# Tuning a minibinder against ParE

The target was the plasmid stabilization system protein ParE, from the Telluria group.

Target sequence: MRLLISRRAACDLDEIAGYIARHNLQRAASFVVELRQQCQALTRMPLAFRARSDVFPGLRICSYQRYLILYRAEGGAVHVLRIAHSARDLRALLQ

Starting minibinder: QDIVLRPEDFERRLGELESEFSPEVREKLRALFREAVEKARRLGMPNYELELHKEEGNLYVGIEFSNPDDPDVKISVLRRISLR

A model of the two together, with the target as the first chain:
Amino acid sequence: MRLLISRRAACDLDEIAGYIARHNLQRAASFVVELRQQCQALTRMPLAFRARSDVFPGLRICSYQRYLILYRAEGGAVHVLRIAHSARDLRALLQ
Amino acid sequence: QDIVLRPEDFERRLGELESEFSPEVREKLRALFREAVEKARRLGMPNYELELHKEEGNLYVGIEFSNPDDPDVKISVLRRISLR
Repeated sequence: MRLLISRRAACDLDEIAGYIARHNLQRAASFVVELRQQCQALTRMPLAFRARSDVFPGLRICSYQRYLILYRAEGGAVHVLRIAHSARDLRALLQ
Repeated sequence: QDIVLRPEDFERRLGELESEFSPEVREKLRALFREAVEKARRLGMPNYELELHKEEGNLYVGIEFSNPDDPDVKISVLRRISLR
């Protein structure tokens, strides 16, 4: 499957990196790489996380450390919609 | 999530699932559990669980690791078992 990271999710990655870099610039860079690697791993098993259509149609959620990767698996691709801290309101993120 | 297997009751819970999964699938789950034990030790993350769900003829297994002192930090390993 292909990996499609949305413009909003790419901005999310930049914001996460900026937040971590306040205290650890090298960790910010390595963590973004880790998050991208997790997104890539989803293309090998796009159905590994159950659908949460109760939250948003077709939504699947992958946890990585303190963050959630919000994605859909459709049209031969994994579409990463958002990447957000686990404390965030998911419904608000996806409006 | 339908089914969660934890270290403290893995074999008991797996026994309760004998009507749902073949002996071959249950043995693959035991192999994944042994993998989780070793990875938890290497990661220094002693809390873990296996989350199972069926979709499109497969059993998906998410192995989620955490540390009780920092439970918001999680690492997931993804596996798939064919139900054929």

Every structure and binding outcome here was predicted by computer, not measured.

## 1. D2E, H53V and V73S

With D2E, H53V and V73S in the binder, the predicted complex was weaker. Originally, binder D2 formed a salt bridge with target R50, and binder V73 rested against target Q65 and R66. Binder H53 hydrogen-bonded to the backbone of target L47 and lay against A48, F49 and R50. The mutant could not be placed reliably, and no single substitution could be blamed. The starting sequence remained the working design.

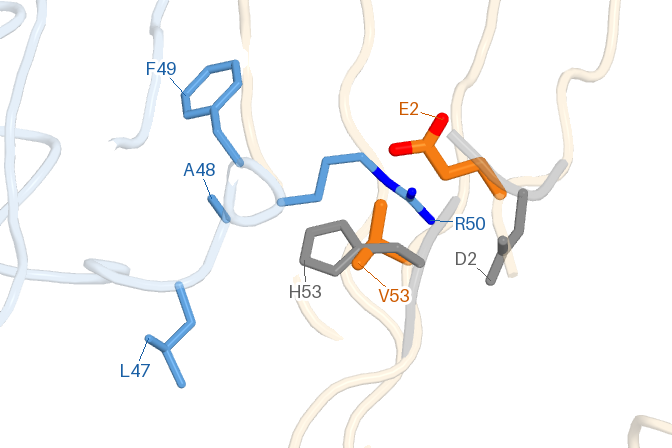
H53V and D2E laid onto the earlier pose near target L47 to R50, with old side chains gray, new ones orange and target residues blue. These views use one predicted model apiece and draw its polar contacts as dashes; the text goes by what most predictions agree on, which may be fewer bonds.

## 2. Y60F

The Y60F mutant was predicted to be a poorer binder and was dropped. Y60, on the binder's third strand, had nestled against target L47 and A48. Phenylalanine keeps the ring and lacks only the hydroxyl, yet no dependable binding arrangement emerged. The contacts did not reveal why the hydroxyl mattered.

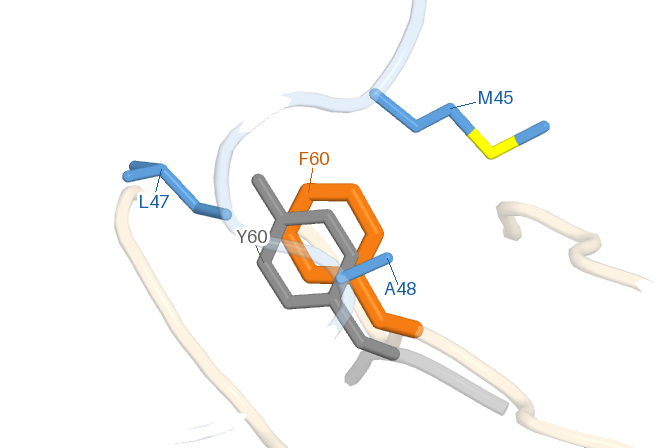
Y60F beside target M45, L47 and A48.

## 3. D70N and L78F

For D70N with L78F, binding was expected to hold about level. Binder position 70 traded its salt bridge to target R66 for a hydrogen bond, while F78, on the fourth strand, met target M45, A48 and F49 just as leucine had. Small changes appeared elsewhere, but both positions kept their partners, which may explain the tie. Neither substitution was kept.

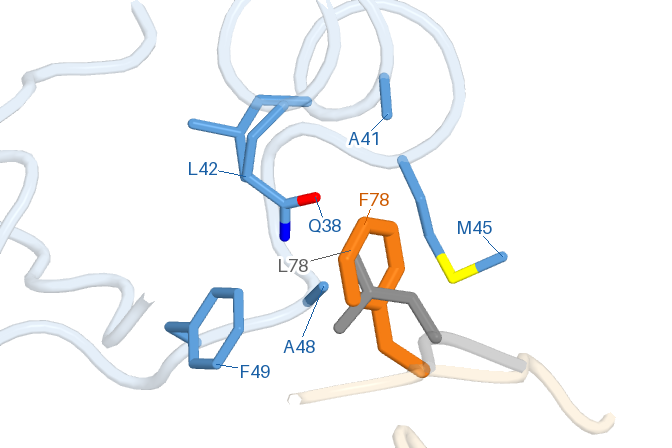
L78F among target residues including M45, A48 and F49.

## 4. V73N

The sequence containing V73N was predicted to bind more tightly and became the working design. In this binder loop, valine had touched target Q65 and R66, whereas asparagine touched only R66. Binder D72 also lost its salt bridge to that arginine. A polar amide may suit these polar neighbors better, though the contacts alone did not explain the gain.

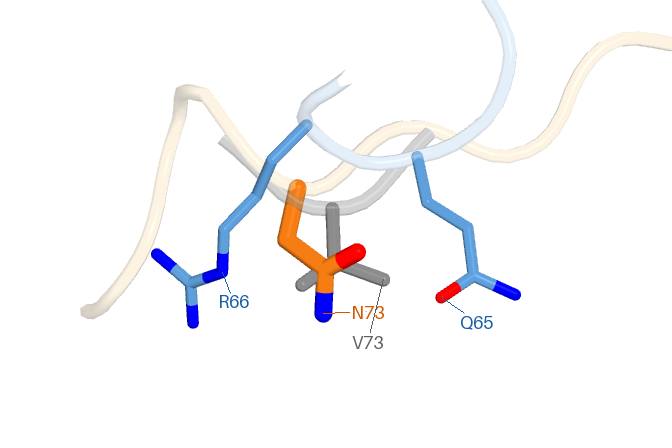
V73N next to target Q65 and R66.

## 5. E55K

Predicted binding worsened sharply with E55K, which was discarded. E55, on the binder's second strand, had leaned on target L47 and formed a salt bridge with target R60. The mutant had no trustworthy placement, plausibly because lysine put a positive charge beside the positive arginine.

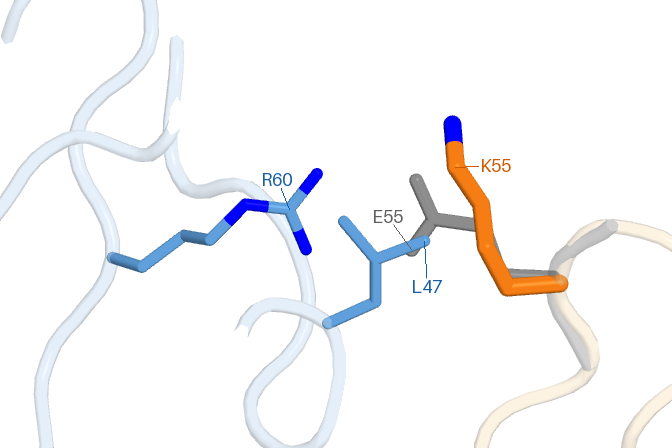
E55K laid onto the earlier pose, with target L47 and R60.

## 6. H53W

When H53W was introduced, the modelled complex was far weaker, so histidine stayed. It had fitted against the target loop from L47 to R50, hydrogen-bonding to the backbone. Tryptophan's larger ring system may not fit that space, although the mutant's structure was too uncertain to confirm this.

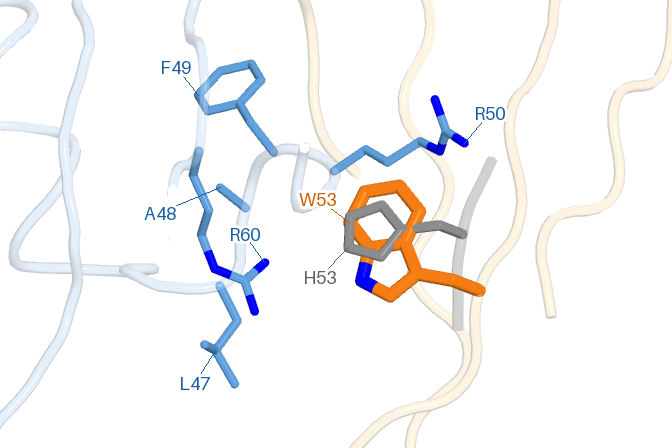
H53W near target L47, A48, F49, R50 and R60.

## 7. D2E

On its own, D2E gave a better predicted binder and was carried forward. Like aspartate, glutamate lay against target R50 and formed a salt bridge with it. Its extra methylene may have let the charges meet more comfortably. D2E had also been part of the first mutant, a reminder that a losing combination can contain a useful substitution.

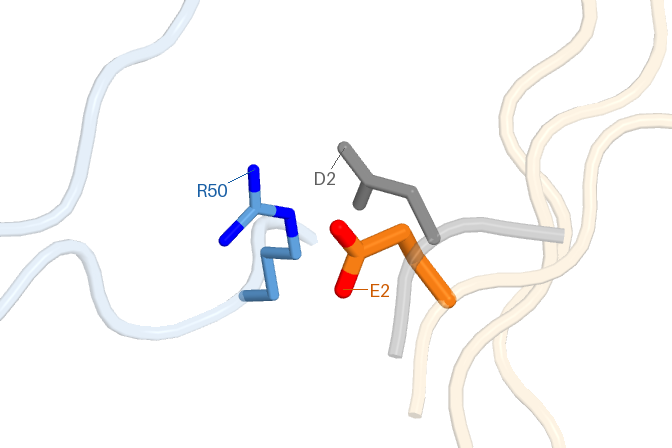
D2E beside target R50.

## 8. N73G and K74I

For N73G with K74I, binding was expected to fall, and both were dropped. Glycine gave up nearly all the contact that binder N73 made with target Q65 and R66 in the working design. Binder position 74 kept its backbone hydrogen bond to target Q65, while binder Y60 lost touch with target M45. The missing side chain at 73 was a plausible cause, but isoleucine could have contributed.

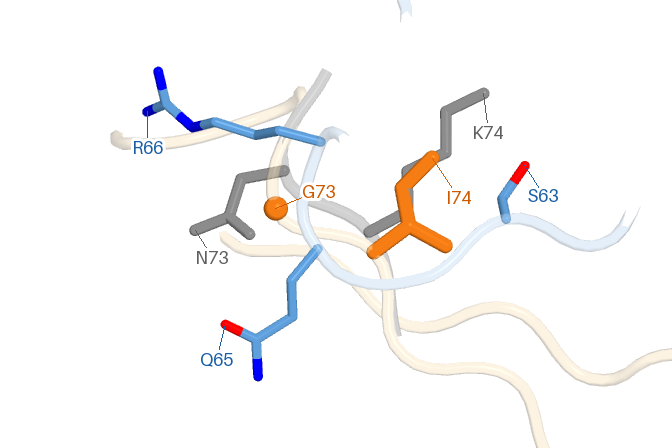
N73G and K74I near target S63, Q65 and R66.

## 9. E2Q, K74S and L78P

The sequence carrying E2Q, K74S and L78P was computed to bind more tightly, and all three joined the working design. Binder Q2 stayed against target R50, with a hydrogen bond replacing the salt bridge. Binder S74 preserved the backbone bond to target Q65, which needs no particular side chain.

Proline at 78 kept contact with target A48 but lost F49, which binder S76 picked up. Proline often disrupts strands, yet it was accommodated here. The gain could not be assigned to any one substitution.

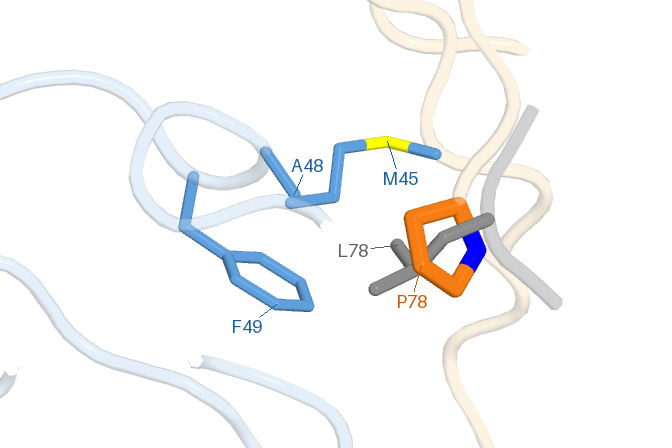
L78P facing target M45, A48 and F49.

## 10. R80E

Predicted binding stayed about steady with R80E, so arginine was retained. Both side chains reached from the binder's fourth strand to target M45. That contact probably relied on their hydrocarbon stems, leaving the charge at the tip unimportant.

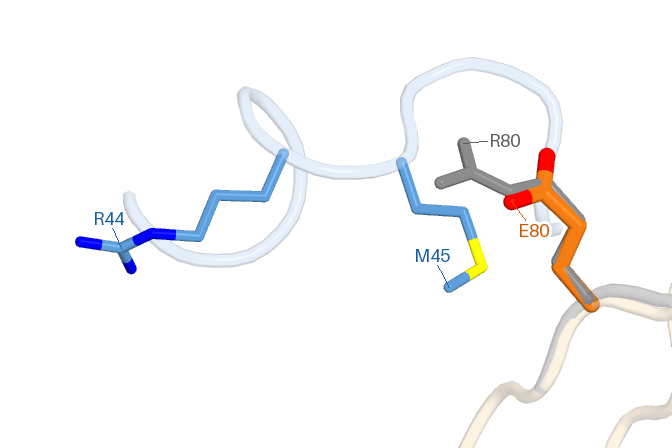
R80E near target R44 and M45.

## 11. H53E

Introducing H53E made the predicted complex much weaker, and it was set aside. Glutamate exchanged histidine's contacts with target L47, F49 and R50 for a salt bridge to target R60. Meanwhile, binder E55 lost its own bridge to R60, and binder Q2 and E56 stopped resting on target R50 and L47, respectively. Despite new contacts from binder D72 and S74, the exchange apparently cost more than it returned.

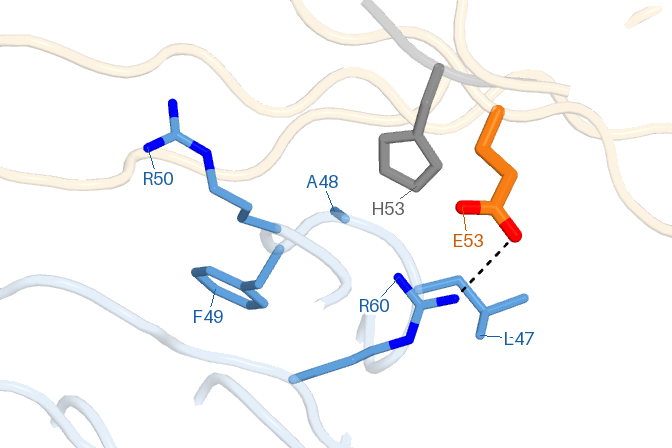
H53E with target L47 to R50 and R60.

## 12. L5I

The L5I mutant was predicted to be a roughly equivalent binder and was not adopted. Neither side chain made lasting contact with ParE from this spot on the binder's first strand, so a conservative swap probably had little to alter.

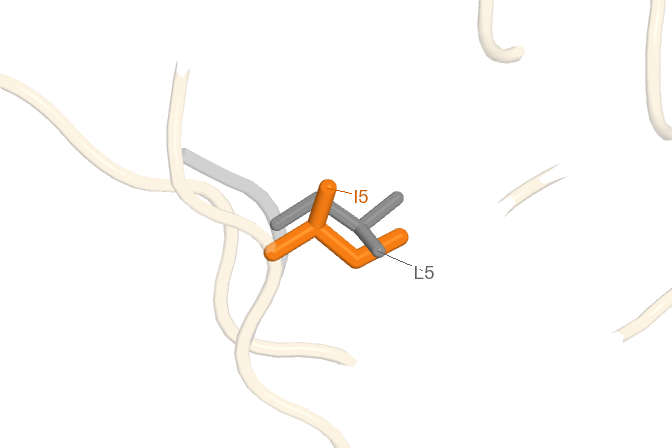
L5I, with no target residue close enough to draw.

## 13. P7A and E51Y

For P7A with E51Y, binding was expected to rise, and both were kept. Binder loop position 7 had no consistent target contact before or after. Neither had E51 on the second strand, but tyrosine there settled against target R50, and aromatic rings often pair well with arginine.

The neighbors shifted too. Binder Q2 gained a hydrogen bond to the backbone of target A51. Binder H53 gave up target F49, R50 and its backbone bond to L47, and simply leaned on L47 instead. Tyrosine looked the likelier contributor, but it was not tested alone.

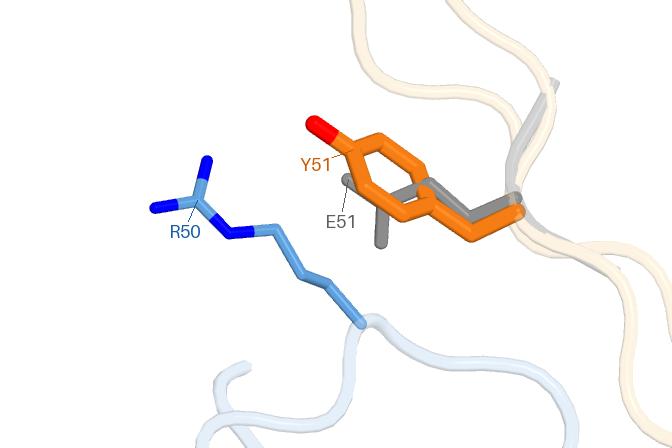
E51Y beside target R50, with the old binder laid onto the new pose.

## 14. Q2K, E55V and N73Q

The sequence with Q2K, E55V and N73Q was predicted to bind far more loosely and was rejected. Lysine lost the hydrogen bond to target A51 and brought a positive charge to a position near target R50. Valine still touched target L47, but glutamine at 73 only grazed target Q65, R66 and S86. Binder H53 and I75 also came away from target L47 and Y64, respectively. The blame could not be apportioned among the three.

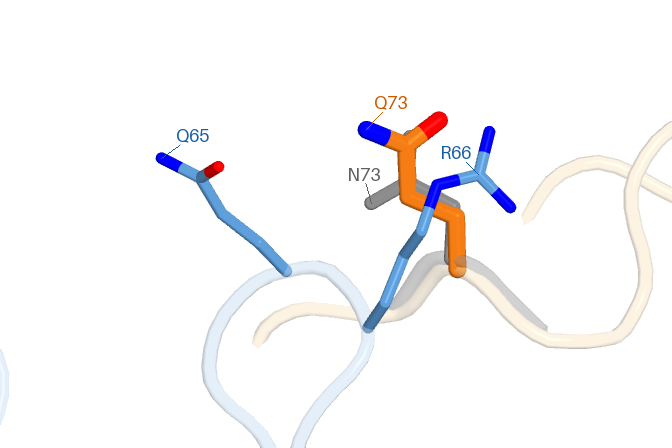
N73Q near target Q65 and R66.

## 15. H53E

Predicted binding improved when H53E was tried on the current working design, and this time it was kept. Glutamate again formed a salt bridge with target R60, but the histidine it replaced now only touched target L47 and hydrogen-bonded to R60.

The likely difference from mutant 11 was the price of the swap. Histidine had already lost its backbone bond, binder Y51 now covered target R50, and binder E55 no longer had a bridge to R60 to lose. Binder Q2 also gained a hydrogen bond to the backbone of target F49, while binder E64 lost one to target S63.

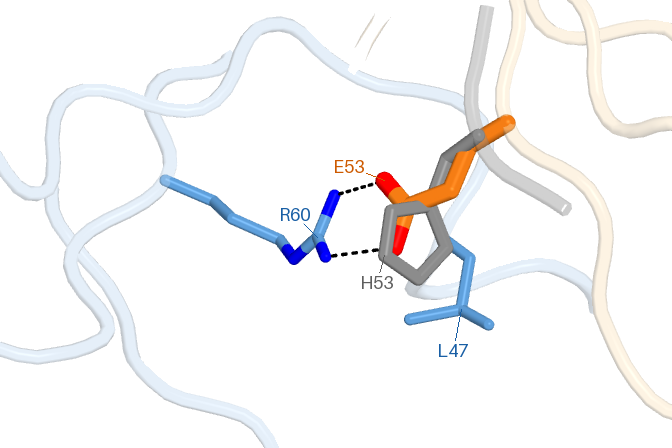
H53E beside target L47 and R60.

## 16. Y51T

With Y51T, the modelled complex was weaker, so tyrosine stayed. The short threonine scarcely reached target R50, and a new salt bridge from binder E49 to that arginine did not make up the difference. This supported the idea that the tyrosine ring was useful in itself.

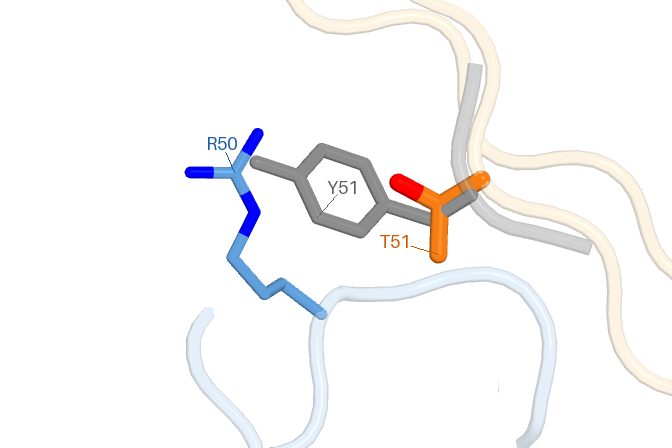
Y51T next to target R50.

## What ParE wants from a binder

The best design was mutant 15, whose predicted binding was far better than at the start. Its net substitutions were D2Q, P7A, E51Y, H53E, V73N, K74S and L78P.

Final sequence: QQIVLRAEDFERRLGELESEFSPEVREKLRALFREAVEKARRLGMPNYELYLEKEEGNLYVGIEFSNPDDPDNSISVPRRISLR

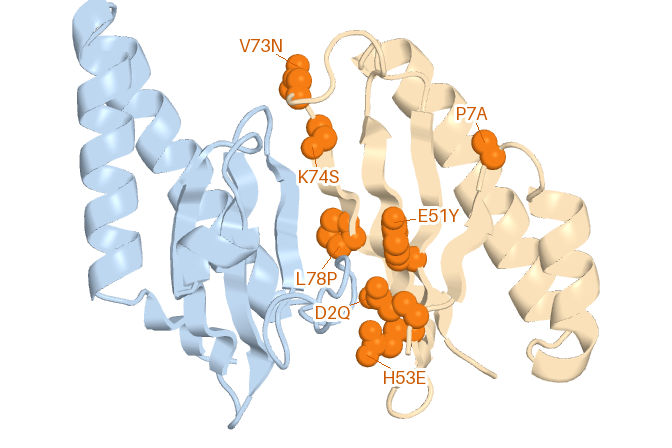
The final complex, with ParE pale blue, the binder pale orange and side chains that differ from the start as orange spheres.

The predictions favored a suitable partner for each of three target arginines. R50 was met by an aromatic ring at binder position 51 and by glutamine at 2, which also hydrogen-bonded to the nearby target backbone. Target R60 paired with an acid, first binder E55 and finally E53. Target R66 paired with binder D70 and lay against the compact, polar N73.

The target's hydrophobic patch of M45, L47, A48 and F49 was covered by binder Y60 and P78, helped by E55 and R80, with charge seeming to matter little at 80. Alongside, binder S74, I75 and S76 ran against target S63 to Q65, with the two small serines making backbone hydrogen bonds.

The predictions argued against lysine at binder position 55, tryptophan at 53, threonine at 51 and removing the hydroxyl at 60. Lysine at 2 and serine, glycine or glutamine at 73 were also suspect, though tested only in combinations. Above all, they favored judging each substitution among its current neighbors, since glutamate at 53 helped only after the surrounding contacts had changed.